Client: Which surface of the target does this minibinder cover? The target is a DUF4174 domain-containing protein from Rhizobiaceae.

Target sequence: MKKLLLAAALLLAWNTQGWSMDSLSHLTWKNRVLVVFGKTEDAKVQKQIETVREQEAELADRDMVVLHVTDNSVTPIFGSAGGLDAKTLTREAGANGKAFEAVLIGKDGGIKLRSDDVVGSVALFDLIDRMPMRQAGQK

Starting binder, 66 residues: MMSPEELRAKIRRMILEYYRAFLAGKPTAEEMPKTDREIKAGLVQSGDIELYKLFIKLTSALESPQ

The two are predicted to dock like this:
């Protein structure tokens, strides 16, 4: 009994220790999420959004959702995801909150890429295309 | 109700079927999330930390660039 309770507590603690994207849990095994942190007027934010909008078919083919997160708003740029809080997402991702960051979250809910520079579409898609999930024809 | 041995055996079969369906290219968006939740819940209930770690490592590897 005590060993089972201790094991359960350790497993629960690992699931809650801050790399879990709890706000995005409804997307697990459904979507990959690119979260773009930064102010709307930030040049890197604008460039990243422009890059996303040029590649909608390729994003759809990889089950992507793209979110722009400021200090007080969450705006879907591609796909949909409702009920999200900007401060909660920023904390869950471990983002700075003060400067541009792009964070890719895989279908498993794990962070796969964190960048302080704009992520080009070739780099983004090459990274996803090297995932066994993608290579097995799962999208 | 189920013995710990029986529960672990059931969870191992569920993991195998999960990966077989994945490798065959047949999981649906509805089936994978539900099966993932059921396996994790069963592993927590069983207290088999090593199998839980292995499951997490294997599922994360499916979504990790190689």
């Amino acid at each position: 009994m005590k060993k089972l309770l201790l094991a359960a507590a350790l497993l629960l603690a690992w699931n809650t220790q801050g790399w879990s994207m709890d706000s995005l849990s409804h997307l697990t095994w459904k979507n990959r999420v690119l979260v773009v942190f930064g102010k709307t007027e930030d040049a890197k934010v604008q460039k990243q959004i422009e890059t996303v909008r040029e590649q909608e078919a390729e994003l759809a083919d990889r089950d992507m959702v793209v979110l722009h997160v400021t200090d007080n708003s969450v705006t879907p740029i591609f796909g949909s995801a409702g009920g999200l809080d900007a401060k909660t997402l920023t904390r869950e991702a471990g983002a700075n909150g003060k400067a541009f960051e792009a964070v890719l979250i895989g279908k498993d809910g794990g962070i796969k890429l964190r960048s302080d520079d704009v992520v080009g579409s070739v780099a983004l898609f090459d990274l996803i295309d090297r995932m066994p999930m993608r290579q097995a024809g799962q999208k | 109700m189920m013995s710990p041995e029986e529960l672990r055996a059931k969870i191992r079969r569920m993991i195998l079927e999960y990966y077989r369906a994945f490798l065959a290219g047949k999981p649906t968006a509805e089936e994978m999330p539900k099966t993932d939740r059921e396996i994790k819940a069963g592993l927590v209930q069983s207290g088999d930390i090593e199998l839980y770690k292995l499951f997490i490592k294997l599922t994360s590897a499916l979504e990790s660039p190689q």

Consultant: It covers the target's loop around W29, a charged patch including R32, D108 and K112, the stretch from L127 to Q138, and part of the N-terminal helix. Every structure and effect discussed here is predicted, and none comes from a binding measurement.

Client: With the starting binder as the baseline, what does the loop substitution P27->S do?

Consultant: It is strongly disfavored by the calculation. Proline rests against target Q138, whereas the serine mutant has no reliable placement on the target. Proline's rigidity may help set the path between the binder's first two helices.

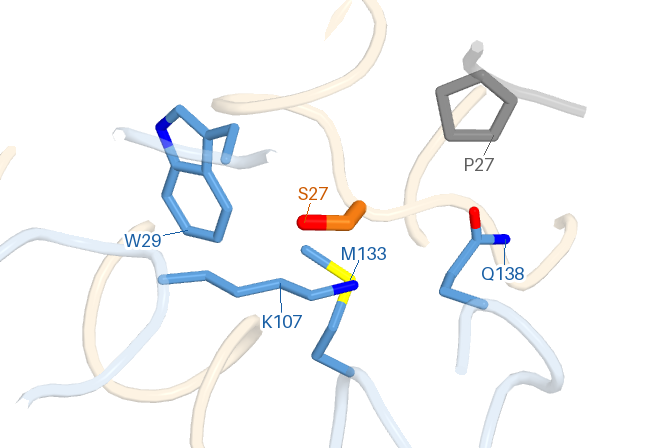
P27->S near target W29, K107, M133 and Q138, with the old side chain gray, the new one orange and target residues blue. In every panel, a dashed line is a polar contact in that particular model; the description keeps to bonds found in a majority of the models.

Client: And D36->W, in helix 2?

Consultant: That is predicted to be highly deleterious. Aspartate lies against target W29 and hydrogen-bonds to it. No convincing complex emerges with tryptophan, which is probably too bulky and cannot accept that bond.

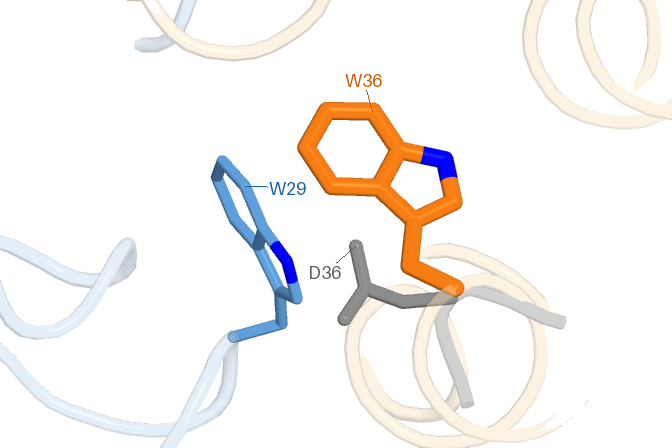
D36->W beside target W29.

Client: How does E63->Y in helix 3 fare?

Consultant: The calculation heavily disfavors it. Glutamate forms a salt bridge with target R32 and a hydrogen bond to the backbone of target K107. The mutant's binding mode is uncertain, plausibly because a neutral ring cannot replace a carboxylate in this polar niche.

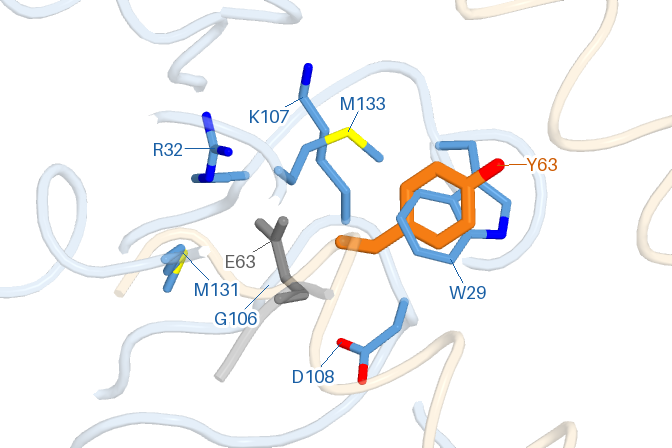
E63->Y among target R32, G106, K107, D108 and M131.

Client: What about P33->Q, in helix 2?

Consultant: This mutant is favored and becomes the baseline. Proline simply leans on target W29 and K30, while glutamine hydrogen-bonds to the target backbone at H26 and T28, which likely anchors the helix better. Binder A29 and V44 also gain contact with target K30 and A7, respectively. Binder E63 loses its packing against target R32 but keeps the salt bridge.

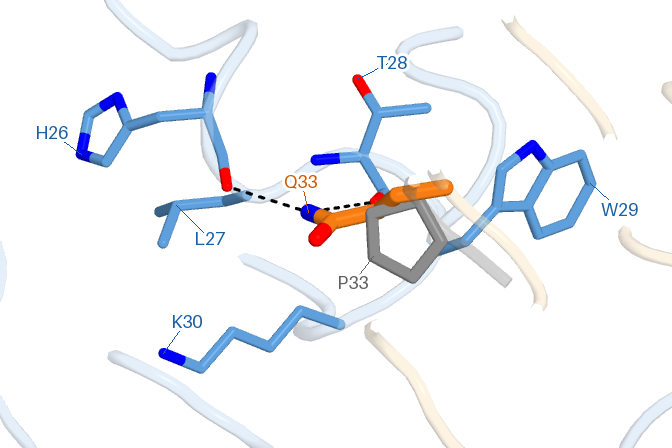
P33->Q alongside target H26 through K30.

Client: What happens with L62->F in helix 3?

Consultant: A large deleterious effect is predicted. The backbone of binder L62 hydrogen-bonds to that of target M133, and the mutant cannot be placed with confidence. The larger ring may push the main chains apart.

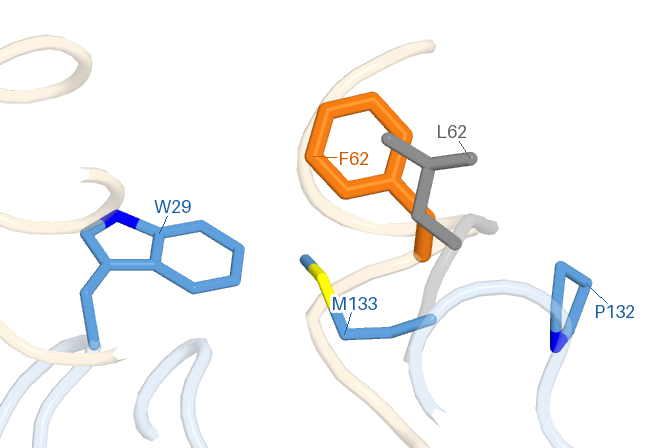
L62->F near target W29, P132 and M133.

Client: Take M32->Y/E63->K/Q66->S, spanning helix 2, helix 3 and the tail.

Consultant: The combination is strongly disfavored, with no dependable model of the complex. In the baseline, M32 touches target W29, E63 pairs with target R32, and the backbone of Q66 bonds to target R130. Putting lysine beside arginine is a reasonable suspect, but the substitutions' effects cannot be separated.

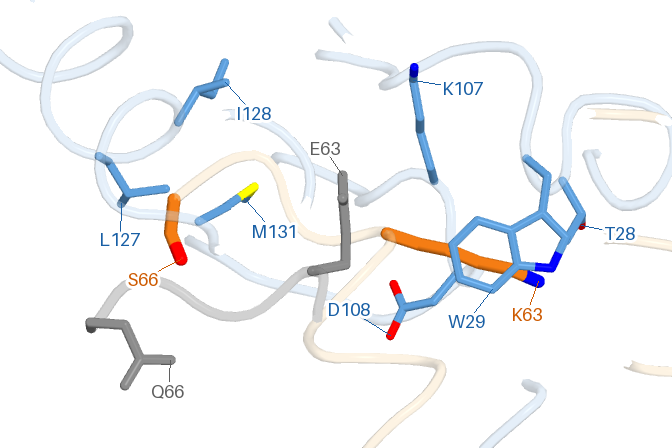
E63->K and Q66->S, with target residues including K107, D108, L127 and M131.

Client: How about Y52->I, in helix 3?

Consultant: It is predicted to be neutral, so tyrosine stays. Contact with target W14 gives way to contact with target A7, and binder S64 loses its hydrogen bond to target K112. One hydrophobic contact may roughly replace the other.

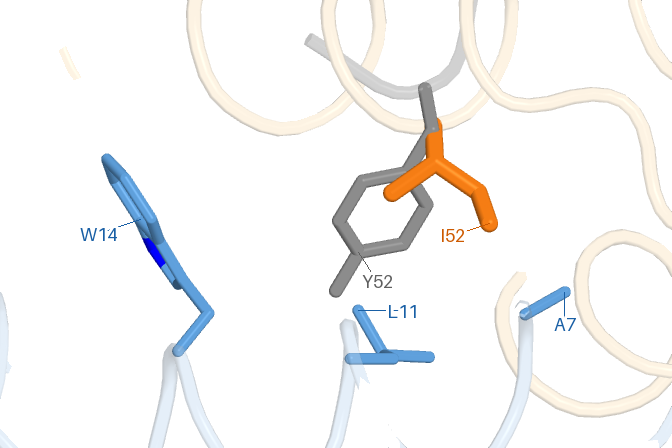
Y52->I facing target A7, L11 and W14.

Client: And L23->A/Q33->R/T59->S, one in each helix?

Consultant: The calculation disfavors this mutant. Alanine gives up leucine's contact with target M133, and serine only grazes target W29, where threonine packs. Arginine keeps the hydrogen bond to target H26 but not to T28. Binder Y18 gains a bond to target W29 while binder D36 loses its own. Several small losses may add up.

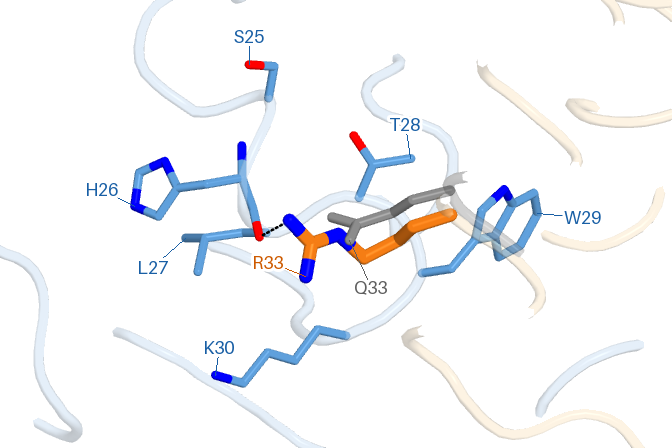
Q33->R near target H26, T28 and W29.

Client: What does I49->Y do in helix 3?

Consultant: It is predicted to be deleterious. Isoleucine touches target L10, and tyrosine reaches A13 and W14 as well. However, binder D36 loses both its packing and its hydrogen bond with target W29, suggesting that the added local contact comes at the cost of fit elsewhere.

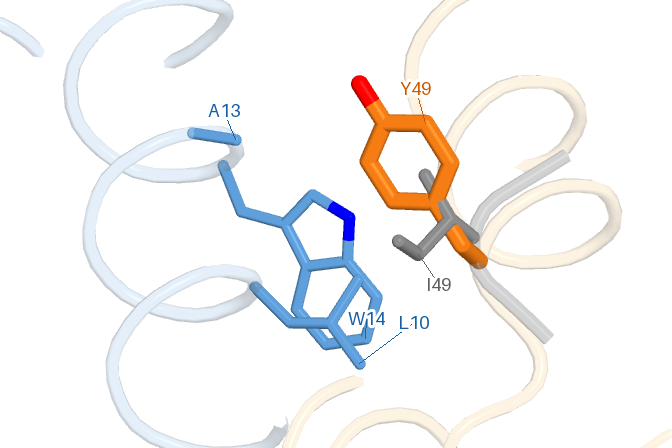
I49->Y against target L10, A13 and W14.

Client: What is the outcome for P65->G, in the tail?

Consultant: It is sharply disfavored. Proline nestles against target L127, R130 and M131, while the glycine mutant finds no well-defined position. Glycine removes the ring and frees the backbone, so both packing and tail shape probably suffer.

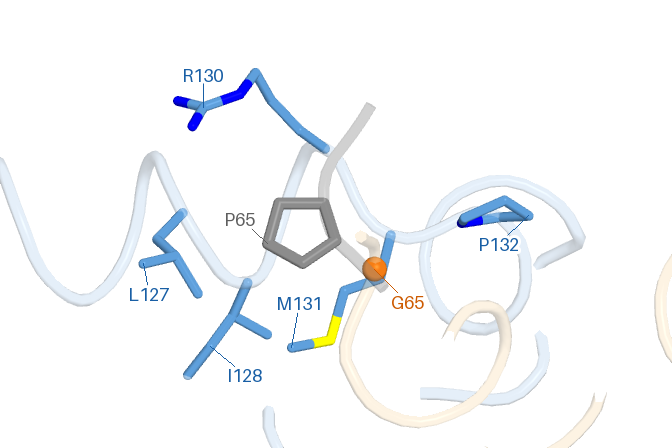
P65->G near target L127, R130, M131 and P132.

Client: And Y18->F, in helix 1?

Consultant: That is predicted to be beneficial, and it joins Q33 in the baseline. Tyrosine has no consistent target contact, whereas phenylalanine packs against target W29. Dropping the hydroxyl may let the ring settle against the indole without burying a polar group. Binder E63 also shifts its packing from target K112 to M133, and binder S64 loses its bond to K112.

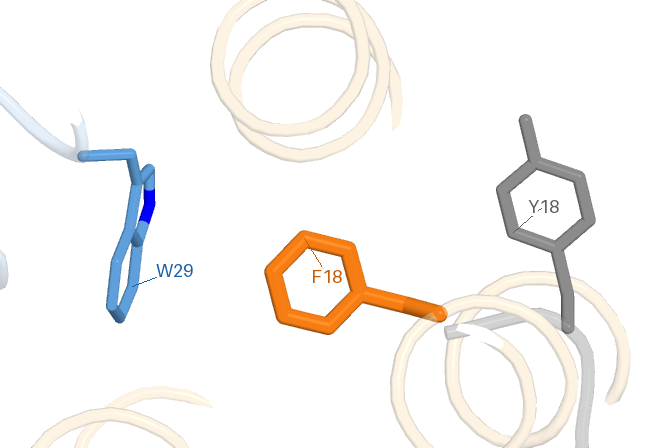
Y18->F beside target W29.

Client: How does F18->I/E30->P/I49->V compare, across all three helices?

Consultant: The calculation strongly disfavors it and gives no trustworthy arrangement. Baseline residues F18, E30 and I49 touch target W29, K30 and L10, respectively. Losing the aromatic ring, putting proline in a helix and shortening the isoleucine could each contribute.

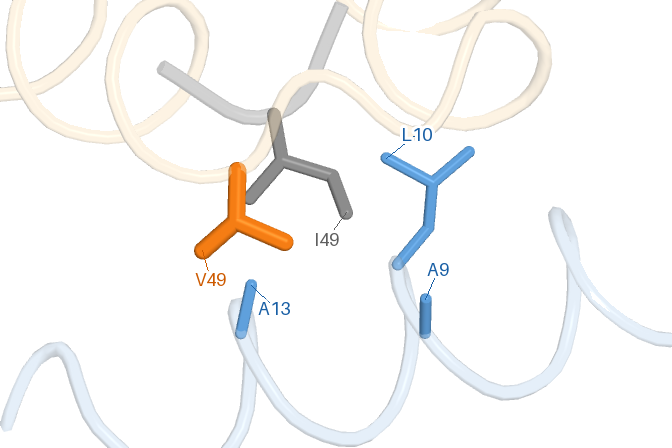
I49->V near target A9, L10 and A13.

Client: What about A61->F, in helix 3?

Consultant: The predicted effect is neutral, and alanine is retained. Phenylalanine lies against target P132, which alanine only brushes, but binder M32 loses contact with target M133. The gain and loss may cancel.

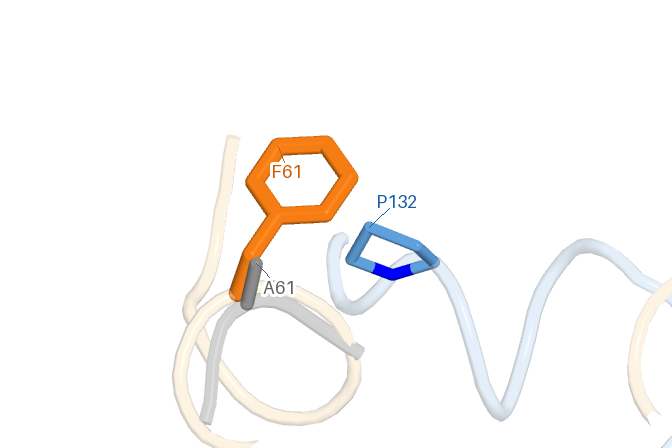
A61->F beside target P132.

Client: Consider K26->E/D36->E/I49->P, in the loop after helix 1 and in helices 2 and 3.

Consultant: This is predicted to be severely deleterious, and the interface is left unresolved. In the baseline, K26 hardly reaches target Q138, D36 bonds to target W29, and I49 meets target L10. A longer acid could misalign that bond, and proline could distort helix 3, but neither cause is isolated.

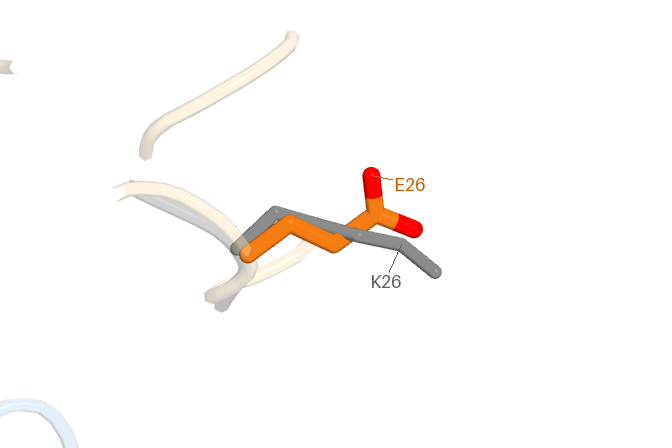
K26->E, with no target residue close enough to be drawn.

Client: And T59->K/S64->W/P65->Y, in helix 3 and the tail?

Consultant: It is heavily disfavored. Binder T59 sits against target W29, S64 skims the target around K112, and P65 fits against target L127, R130 and M131. The mutant has no credible docked position, perhaps because these larger side chains crowd the site together.

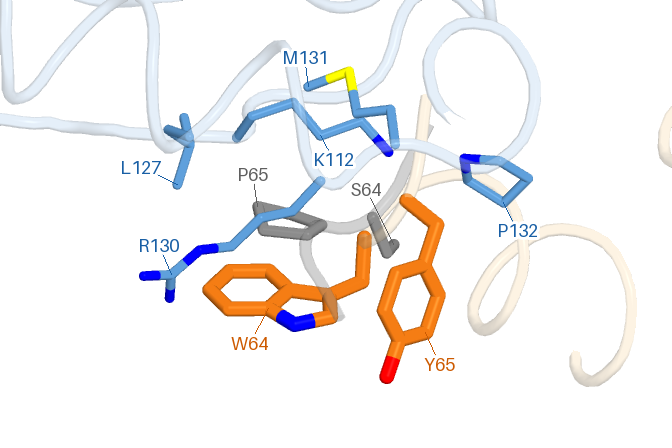
S64->W and P65->Y near target K112, L127, R130, M131 and P132.

Client: What does F22->A/K26->R/S60->D do, in helix 1, the following loop and helix 3?

Consultant: It is strongly favored by the calculation and becomes the baseline. Aspartate replaces serine's side-chain hydrogen bond to target K112 with a salt bridge and keeps the backbone bond, although it sits near the like-charged target D108. Alanine gives up phenylalanine's packing against target M133, A136 and Q138, only grazing A136, and arginine makes no lasting contact. Elsewhere, binder K40, Y52 and L62 gain contacts with target W14, L10 and W29, respectively. The charge pair and a resettled interface may both help, but no single substitution can take the credit.

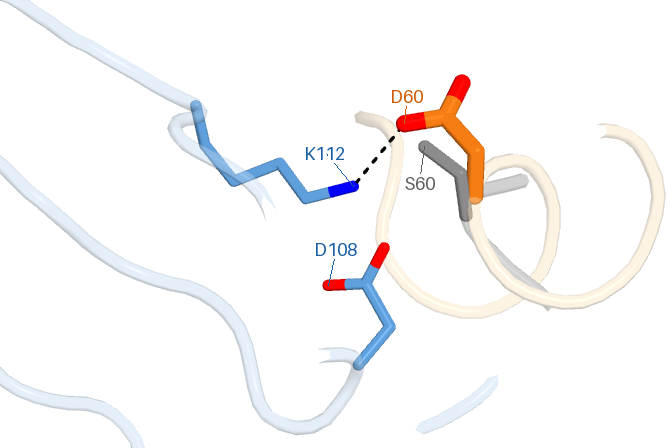
S60->D near target D108 and K112.

Client: Which design ranks best overall?

Consultant: The one carrying Y18->F/F22->A/K26->R/P33->Q/S60->D, which the calculation favors over the start by a large margin and models with a confident interface.

Its sequence: MMSPEELRAKIRRMILEFYRAALAGRPTAEEMQKTDREIKAGLVQSGDIELYKLFIKLTDALESPQ

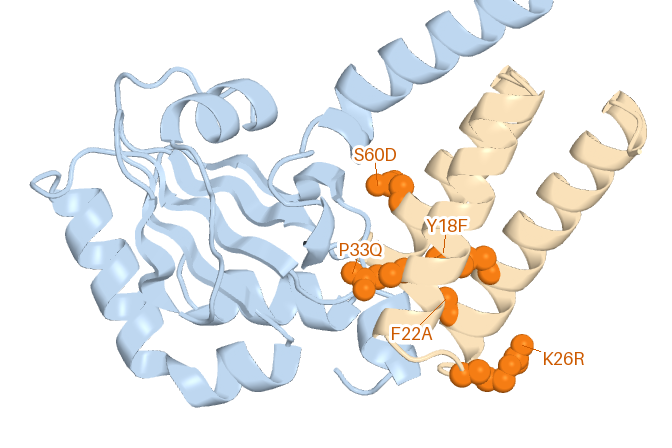
The final complex, with the target pale blue, the binder pale orange and side chains that differ from the start as orange spheres.

Client: So what does this target want from a binder?

Consultant: The predictions favor surrounding target W29 with binder F18, M32, T59 and L62, plus a short hydrogen-bonding aspartate at 36. Nearby, glutamine at binder position 33 suits the target backbone at H26 and T28. The charged patch is best matched by acids, with binder E63 facing target R32 and binder D60 facing target K112, though D60 is favored only as part of a set with A22 and R26. Binder P65 and the backbones of L62 and Q66 hold the target's L127 to M133 stretch, while binder I49 and Y52 offer hydrophobic surface to its N-terminal helix.

The predictions argue against removing the binder's prolines at 27 and 65, and against the aromatic replacements at 36, 49, 62 and 63. Extra contact alone, as with tyrosine at 49 or phenylalanine at 61, brings no predicted gain when existing contacts are lost along the way.